User: Which surface does this minibinder cover on its target, an ArsR family transcriptional regulator from Haloferax?

Target: MNIEDVCSALSNPTRRRLMSLVIARGPMSSKQAHEIYQRKFETYRRESIYKSLETLVSANLLEKAYDEDDGLRYSARIAQLQLNLEDMEVESVAE

Starting binder, 89 residues: GRAEVRILVLRALSEALQEYLEENEGEEEDEEDPDVILAYDILDDPKEPQESEAGRQLAALRDEIVEAALNGEISFEELKARIFAALAQ

Structure prediction before any mutation:
């Protein structure tokens, strides 16, 4: 994981809220994430939710799974991170 | 098999859409592109029938690409390029 990408991705409150939703509720489509986000927080554009989810994927915080019938789902790769400040690396916390 | 090719096409659509949005970042910040919305709908529910003509054309492109890939006629990068071009029209 790249520390710059992770810190940048989590600097935005919408992306933090989405990260928390996906961790708590498990895999979901961008449509489902959009519906839940608007119900819990505020009206938001569907395109903005999709871009936010893709930014979290690019930072390796979420991952995508593809199904022939169910399409694209986003799931959390991790729920906990560890920073190594000596070499400035971000690592997932394995269980 | 056909299921594996359909999944590959969904990956190509997702990657092409991401690349398209990155190249067009900030141009339509307050307006949503209807082709982008159609792409989301296909990604979220690939079996849902498309009601608009644009949606039906995008779904037909997907089906054409699936057949070409099953015959070994198209690479993953060619898939992405064709989808990107369709979005950019």
């Amino acid at each position: 994981m790249n520390i710059e990408d992770v810190c940048s991705a989590l600097s935005n409150p919408t992306r933090r809220r989405l990260m928390s939703l996906v961790i708590a509720r498990g895999p979901m489509s961008s449509k489902q994430a959009h519906e839940i986000y608007q119900r819990k927080f505020e009206t938001y554009r569907r395109e903005s939710i999709y871009k936010s989810l893709e930014t979290l994927v690019s930072a390796n915080l979420l991952e995508k799974a593809y199904d022939e019938d169910d399409g694209l789902r986003y799931s959390a790769r991790i729920a906990q991170l560890q920073l190594n400040l000596e070499d400035m690396e971000v690592e997932s916390v394995a269980e | 098999g056909r299921a594996e090719v359909r999944i590959l096409v969904l990956r190509a659509l997702s990657e092409a859409l991401q690349e398209y949005l990155e190249e067009n970042e900030g141009e339509e910040e307050d307006e949503e592109d209807p082709d982008v919305i159609l792409a989301y709908d296909i990604l979220d529910d690939p079996k849902e029938p498309q009601e608009s003509e644009a949606g039906r054309q995008l779904a037909a492109l997907r089906d054409e690409i699936v057949e070409a890939a099953l015959n070994g006629e198209i690479s993953f990068e060619e898939l992405k390029a064709r989808i990107f071009a369709a979005l950019a029209q």

Advisor: It covers a helical patch that includes target K31, R46 and Y50, plus the strands carrying K64, Y66 and L72 and the acidic loop between them. All structures and outcomes here are computed predictions, untested by experiment.

User: What does the first step, A3S with S14D, do?

Advisor: The predicted effect is positive, and the pair becomes the current lead. In binder helix 1, S3 hydrogen-bonds to target E68, which alanine only grazes. D14 keeps serine's hydrogen bond to target Y66, adds bonds to Y50 and turns the bond with K64 into a salt bridge. These gains plausibly outweigh the like charge of nearby target E54, though neither mutation can be credited alone.

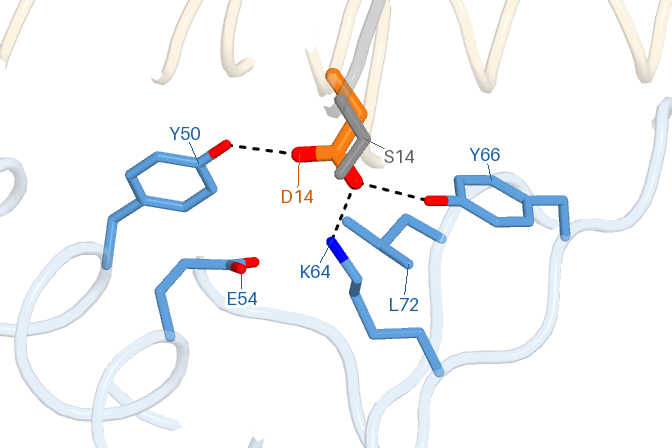
S14D beside target Y50, E54, K64 and Y66, with the old side chain gray, the new one orange and target residues blue. Each close-up shows one of several predicted models, with close polar atoms joined by dashes; the discussion ignores those that don't recur across predictions.

User: And L43V with P46K?

Advisor: Their predicted effect is strongly negative. V43, in helix 2, retains leucine's packing and backbone hydrogen bond with target L72. In the following loop, P46 rests against target D69, D70 and G71, whereas lysine trades D70 for E68. Losing proline's rigidity may matter, but the two mutations are not separated.

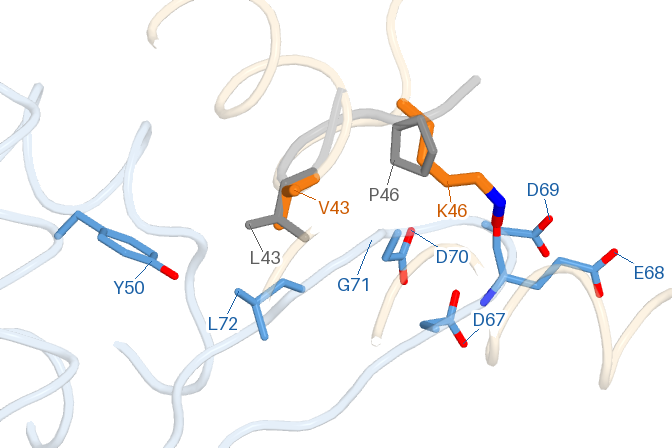
P46K and L43V with target Y50 and D67 through L72.

User: What about L10W?

Advisor: It has a negative predicted effect. In the current lead, L10 of helix 1 only skims target Y66, D67, E68 and G71. Tryptophan presses against E68, while hydrogen bonds from the binder's D14 backbone to target Y50 and from binder Q18 to target E54 disappear. The ring may nudge the helix out of place.

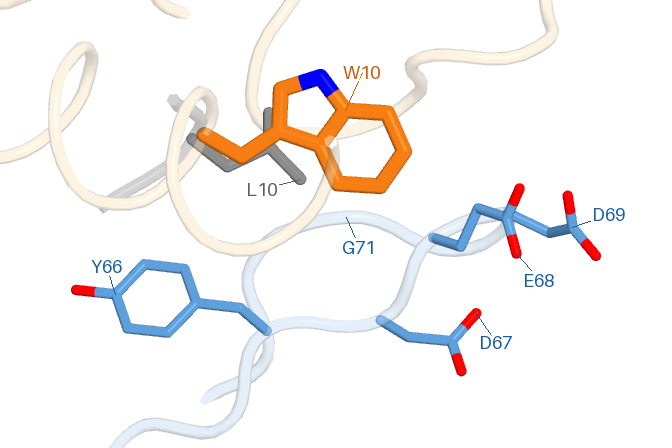
L10W near target Y66, D67, E68 and G71.

User: And L10F?

Advisor: Here the predicted effect is strongly negative. Phenylalanine leans on target D67 and E68, and binder D14 again loses its backbone bond. Aromatic rings seem to fit poorly, though the contacts don't explain why the smaller one fares worse.

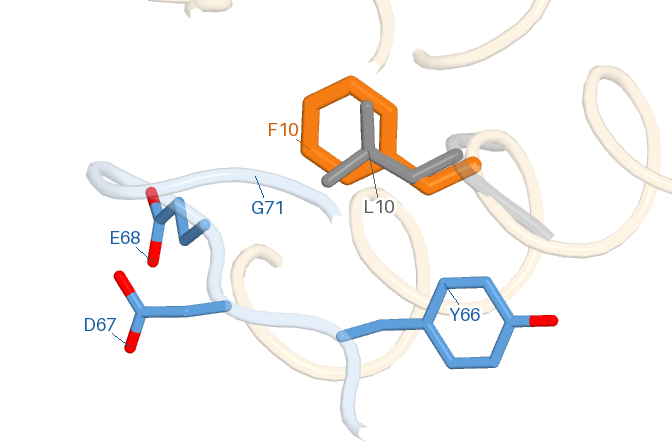
L10F near target Y66, D67, E68 and G71.

User: How do R11Y and L21N fare together?

Advisor: The prediction is negative for this helix 1 pair. Y11 lies against target Y66 just as arginine does. L21 touches target E47, Y50 and K51, but asparagine keeps only K51. Lost hydrophobic cover is a plausible cause, although R11Y may contribute.

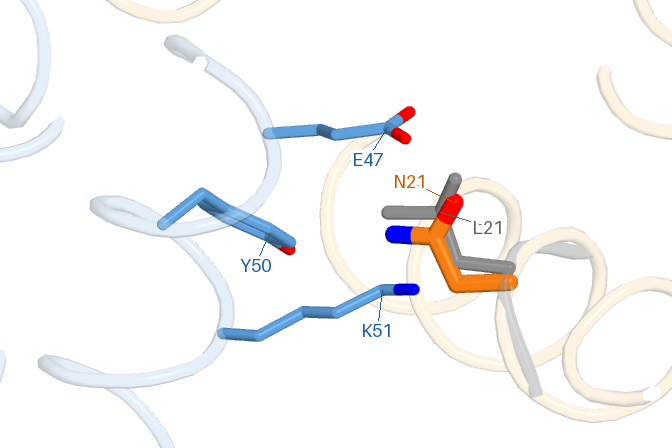
L21N with target E47, Y50 and K51.

User: What does I37K do?

Advisor: Its predicted effect is neutral, so the current lead stays. I37 in helix 2 only brushes target R46, and lysine finds no lasting partner. Some binder loop contacts with target R45 and R46 vanish at no evident cost.

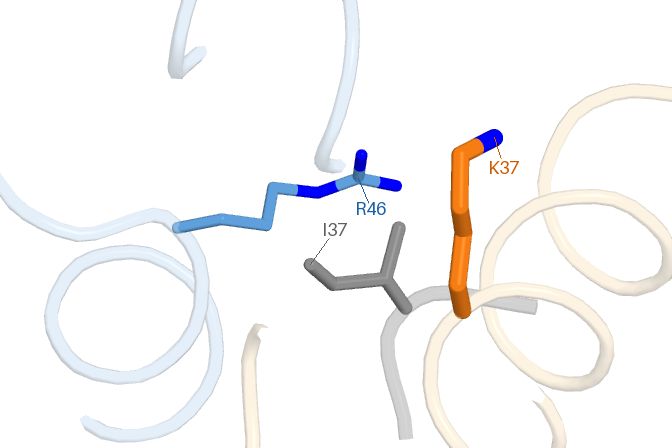
I37K beside target R46.

User: And R6V?

Advisor: Essentially no change is predicted, and it isn't kept. Valine in helix 1 sits closer against target E68 than arginine does, while binder I7 loses that contact, perhaps an even trade.

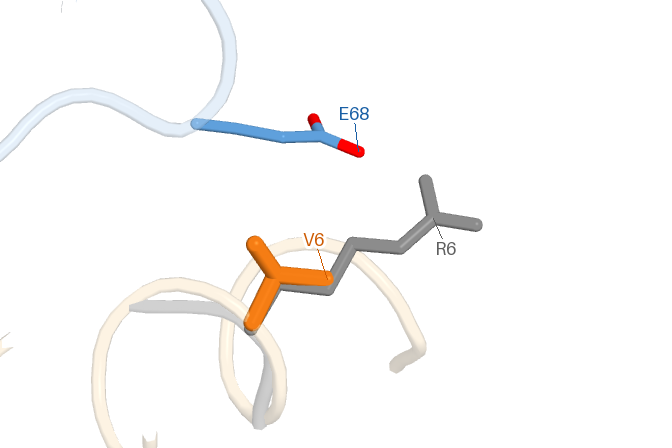
R6V beside target E68.

User: What happens with L79M?

Advisor: This step's predicted effect is positive, and M79 joins the current lead. Neither side chain at this helix 4 position steadily touches the target. Binder I7 regains contact with target D67, so the effect may be indirect, but the contacts don't establish why.

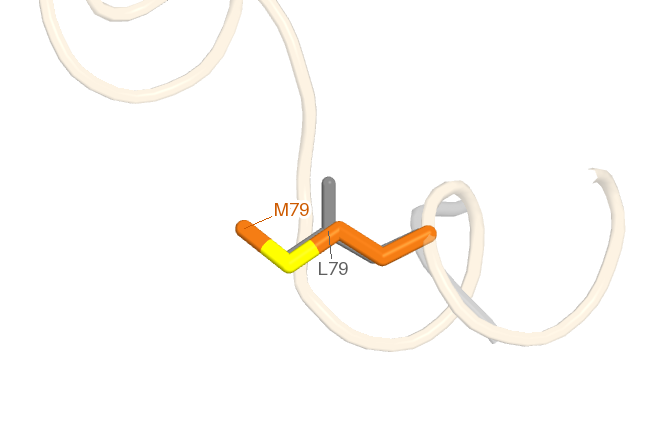
L79M, with no target residue close enough to draw.

User: What about D14H?

Advisor: The effect is predicted to be negative. Histidine hydrogen-bonds to target Y50, E54 and Y66 and packs more widely, but gives up the K64 salt bridge. Binder L17, Q18 and L43 also lose packing. A compact acid seems to suit this spot better than a ring.

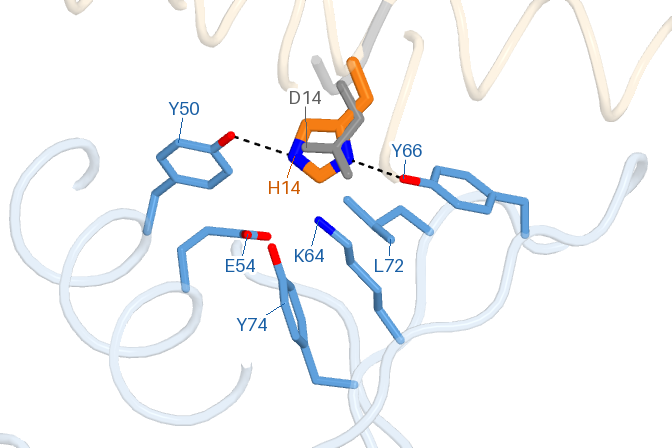
D14H among target Y50, E54, K64, Y66 and L72.

User: And I7V?

Advisor: It comes out neutral in the prediction, so I7 stays in helix 1. Both side chains meet target Y66, D67 and E68, suggesting that isoleucine's extra carbon adds little.

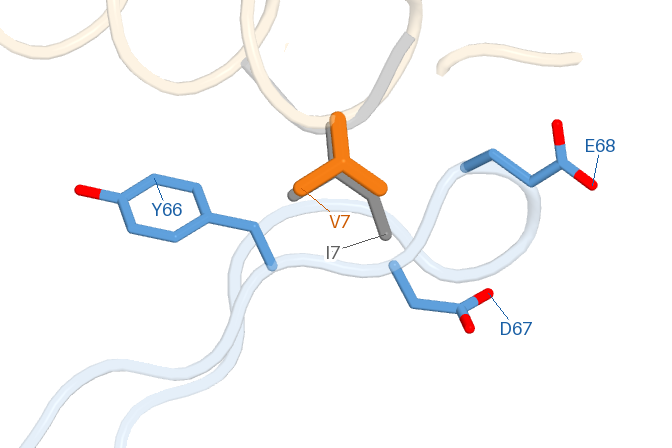
I7V against target Y66, D67 and E68.

User: How about L10Y with P46H?

Advisor: A large negative effect is predicted. Y10 settles against target Y66 and E68, but H46 loses proline's hold on the acidic loop, and binder I7 and L17 shed contacts. This echoes earlier steps at both positions, so either mutation could be responsible.

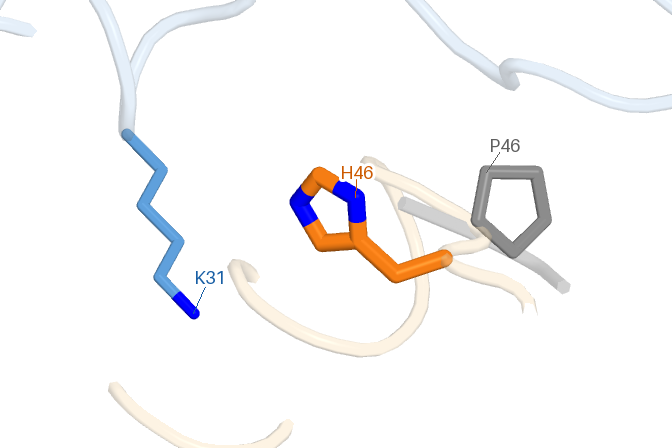
P46H with target K31, the old binder overlaid on the new pose.

User: What does I7Q do?

Advisor: The predicted effect is negligible, and the current lead stands. Glutamine keeps isoleucine's contacts and adds a hydrogen bond to the backbone of target Y66. That bond may only repay the cost of removing water from the amide.

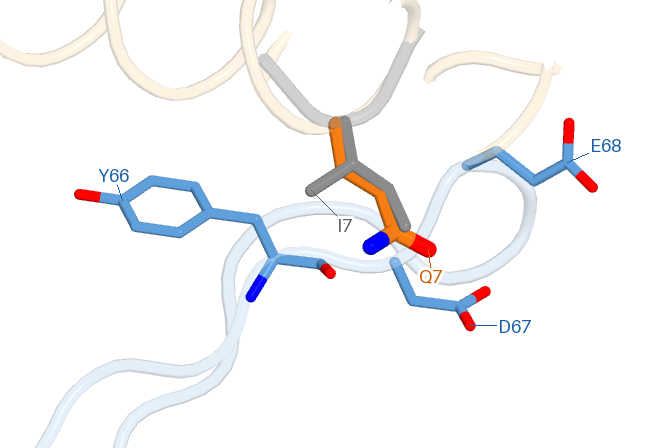
I7Q against target Y66, D67 and E68.

User: And R6H?

Advisor: The prediction is again neutral, and R6 remains. Arginine now rests on target E68, while histidine hardly reaches it. Together with R6V, this suggests a tolerant position.

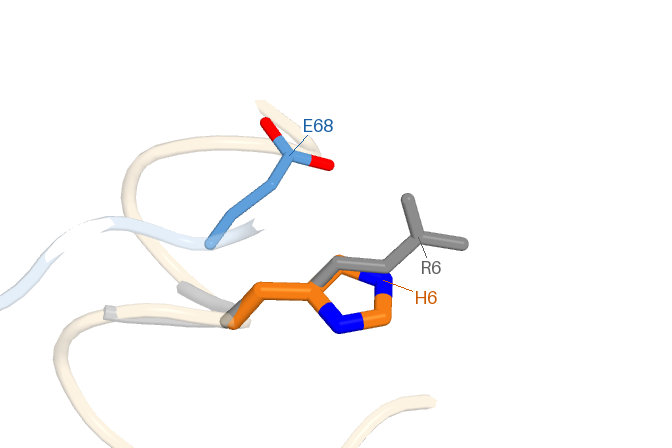
R6H beside target E68.

User: What about Y40L?

Advisor: The predicted effect is strongly positive, making this the current lead. Tyrosine in helix 2 lies against target R46, E47 and Y50. Leucine drops E47, keeps the other two and gains a hydrogen bond from its backbone to R46, which binder I37 now touches firmly too. The smaller side chain may let the helix seat more closely.

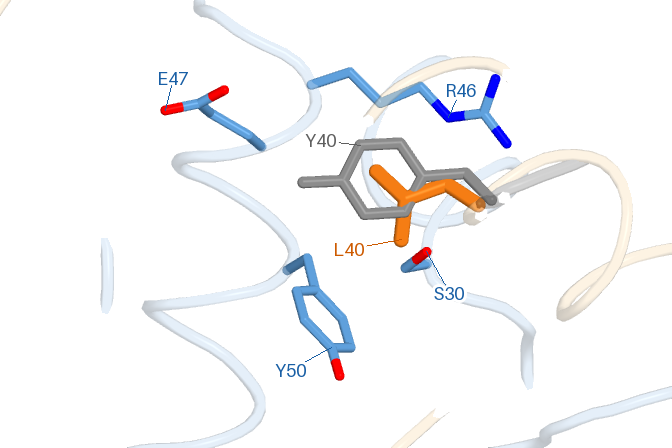
Y40L with target S30, R46, E47 and Y50.

User: And K47R?

Advisor: No real change is predicted, so K47 stays. Arginine in this binder loop still touches target D69 but lacks lysine's salt bridge, which therefore seems dispensable.

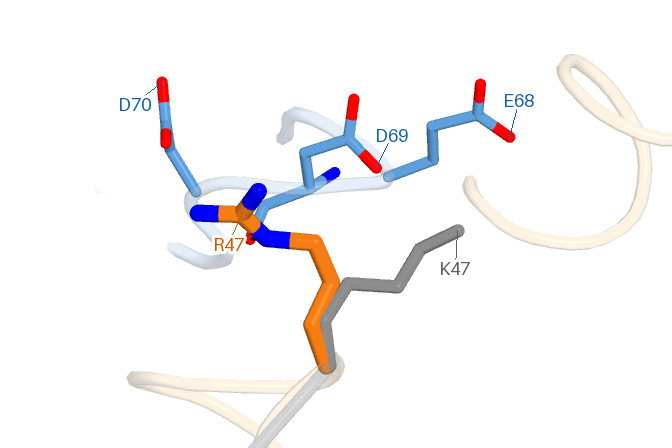
K47R near target E68, D69 and D70.

User: How does D44R fare?

Advisor: Its predicted effect is sharply negative. D44 in helix 2 hydrogen-bonds to target S30 and the K31 backbone and forms a salt bridge with R46. Arginine loses these and puts a positive charge beside target K31. A new backbone bond to target R73 apparently cannot offset reversing the charge in this basic patch.

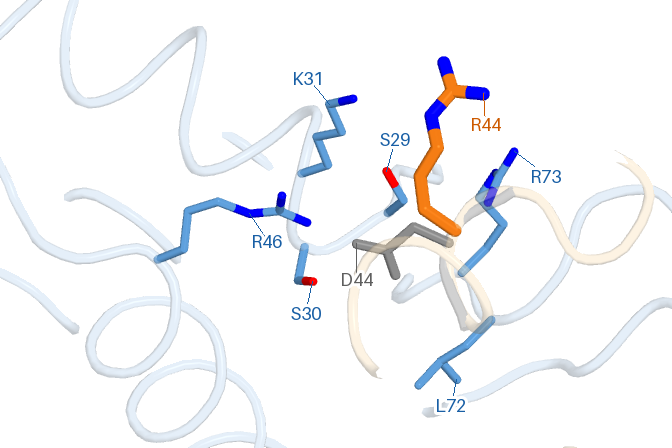
D44R among target S30, K31, R46 and R73.

User: And D33K?

Advisor: This mutation is neutral in the prediction and isn't carried forward. Loop residue D33 scarcely meets target E47, and lysine makes no stable contact. Binder E32 loses contacts with target R45 and R46 without apparent penalty.

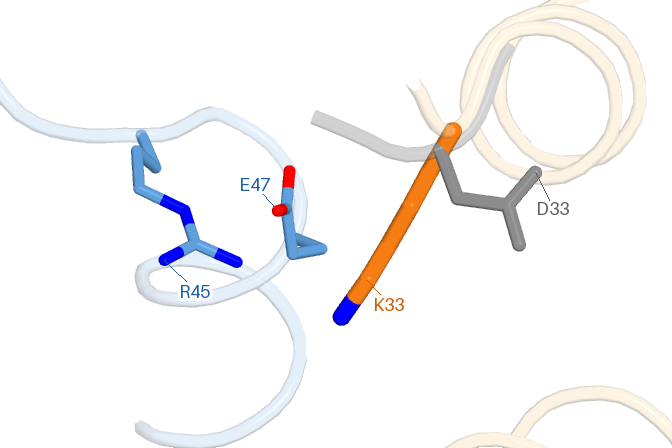
D33K near target R45 and E47.

User: Which design is best overall?

Advisor: The one carrying A3S, S14D, Y40L and L79M. Their combined predicted effect is strongly positive relative to the start, and the interface is modelled with confidence.

Final binder: GRSEVRILVLRALDEALQEYLEENEGEEEDEEDPDVILALDILDDPKEPQESEAGRQLAALRDEIVEAALNGEISFEEMKARIFAALAQ

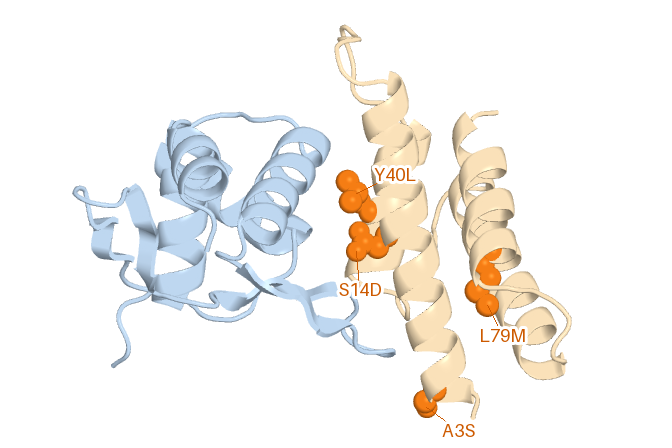
The whole final complex, with the target pale blue, the binder pale orange and side chains that differ from the start as orange spheres.

User: So what does this target want from a binder?

Advisor: The predictions favor short acids facing its basic residues: binder D14 by target K64, Y50 and Y66, and binder D44 by target S30, K31 and R46. They also favor leucine over tyrosine at binder position 40, against target R46 and Y50, and methionine at 79, away from the interface.

Binder S3 on target E68, hydrophobic L21 on Y50 and K51, L43 on L72 and rigid P46 on the acidic loop look worth keeping, though each is varied only in paired mutations. Binder positions 6, 7, 33, 37 and 47 tolerate the substitutions tried. The predictions argue against aromatic rings at 10, histidine at 14 and arginine at 44.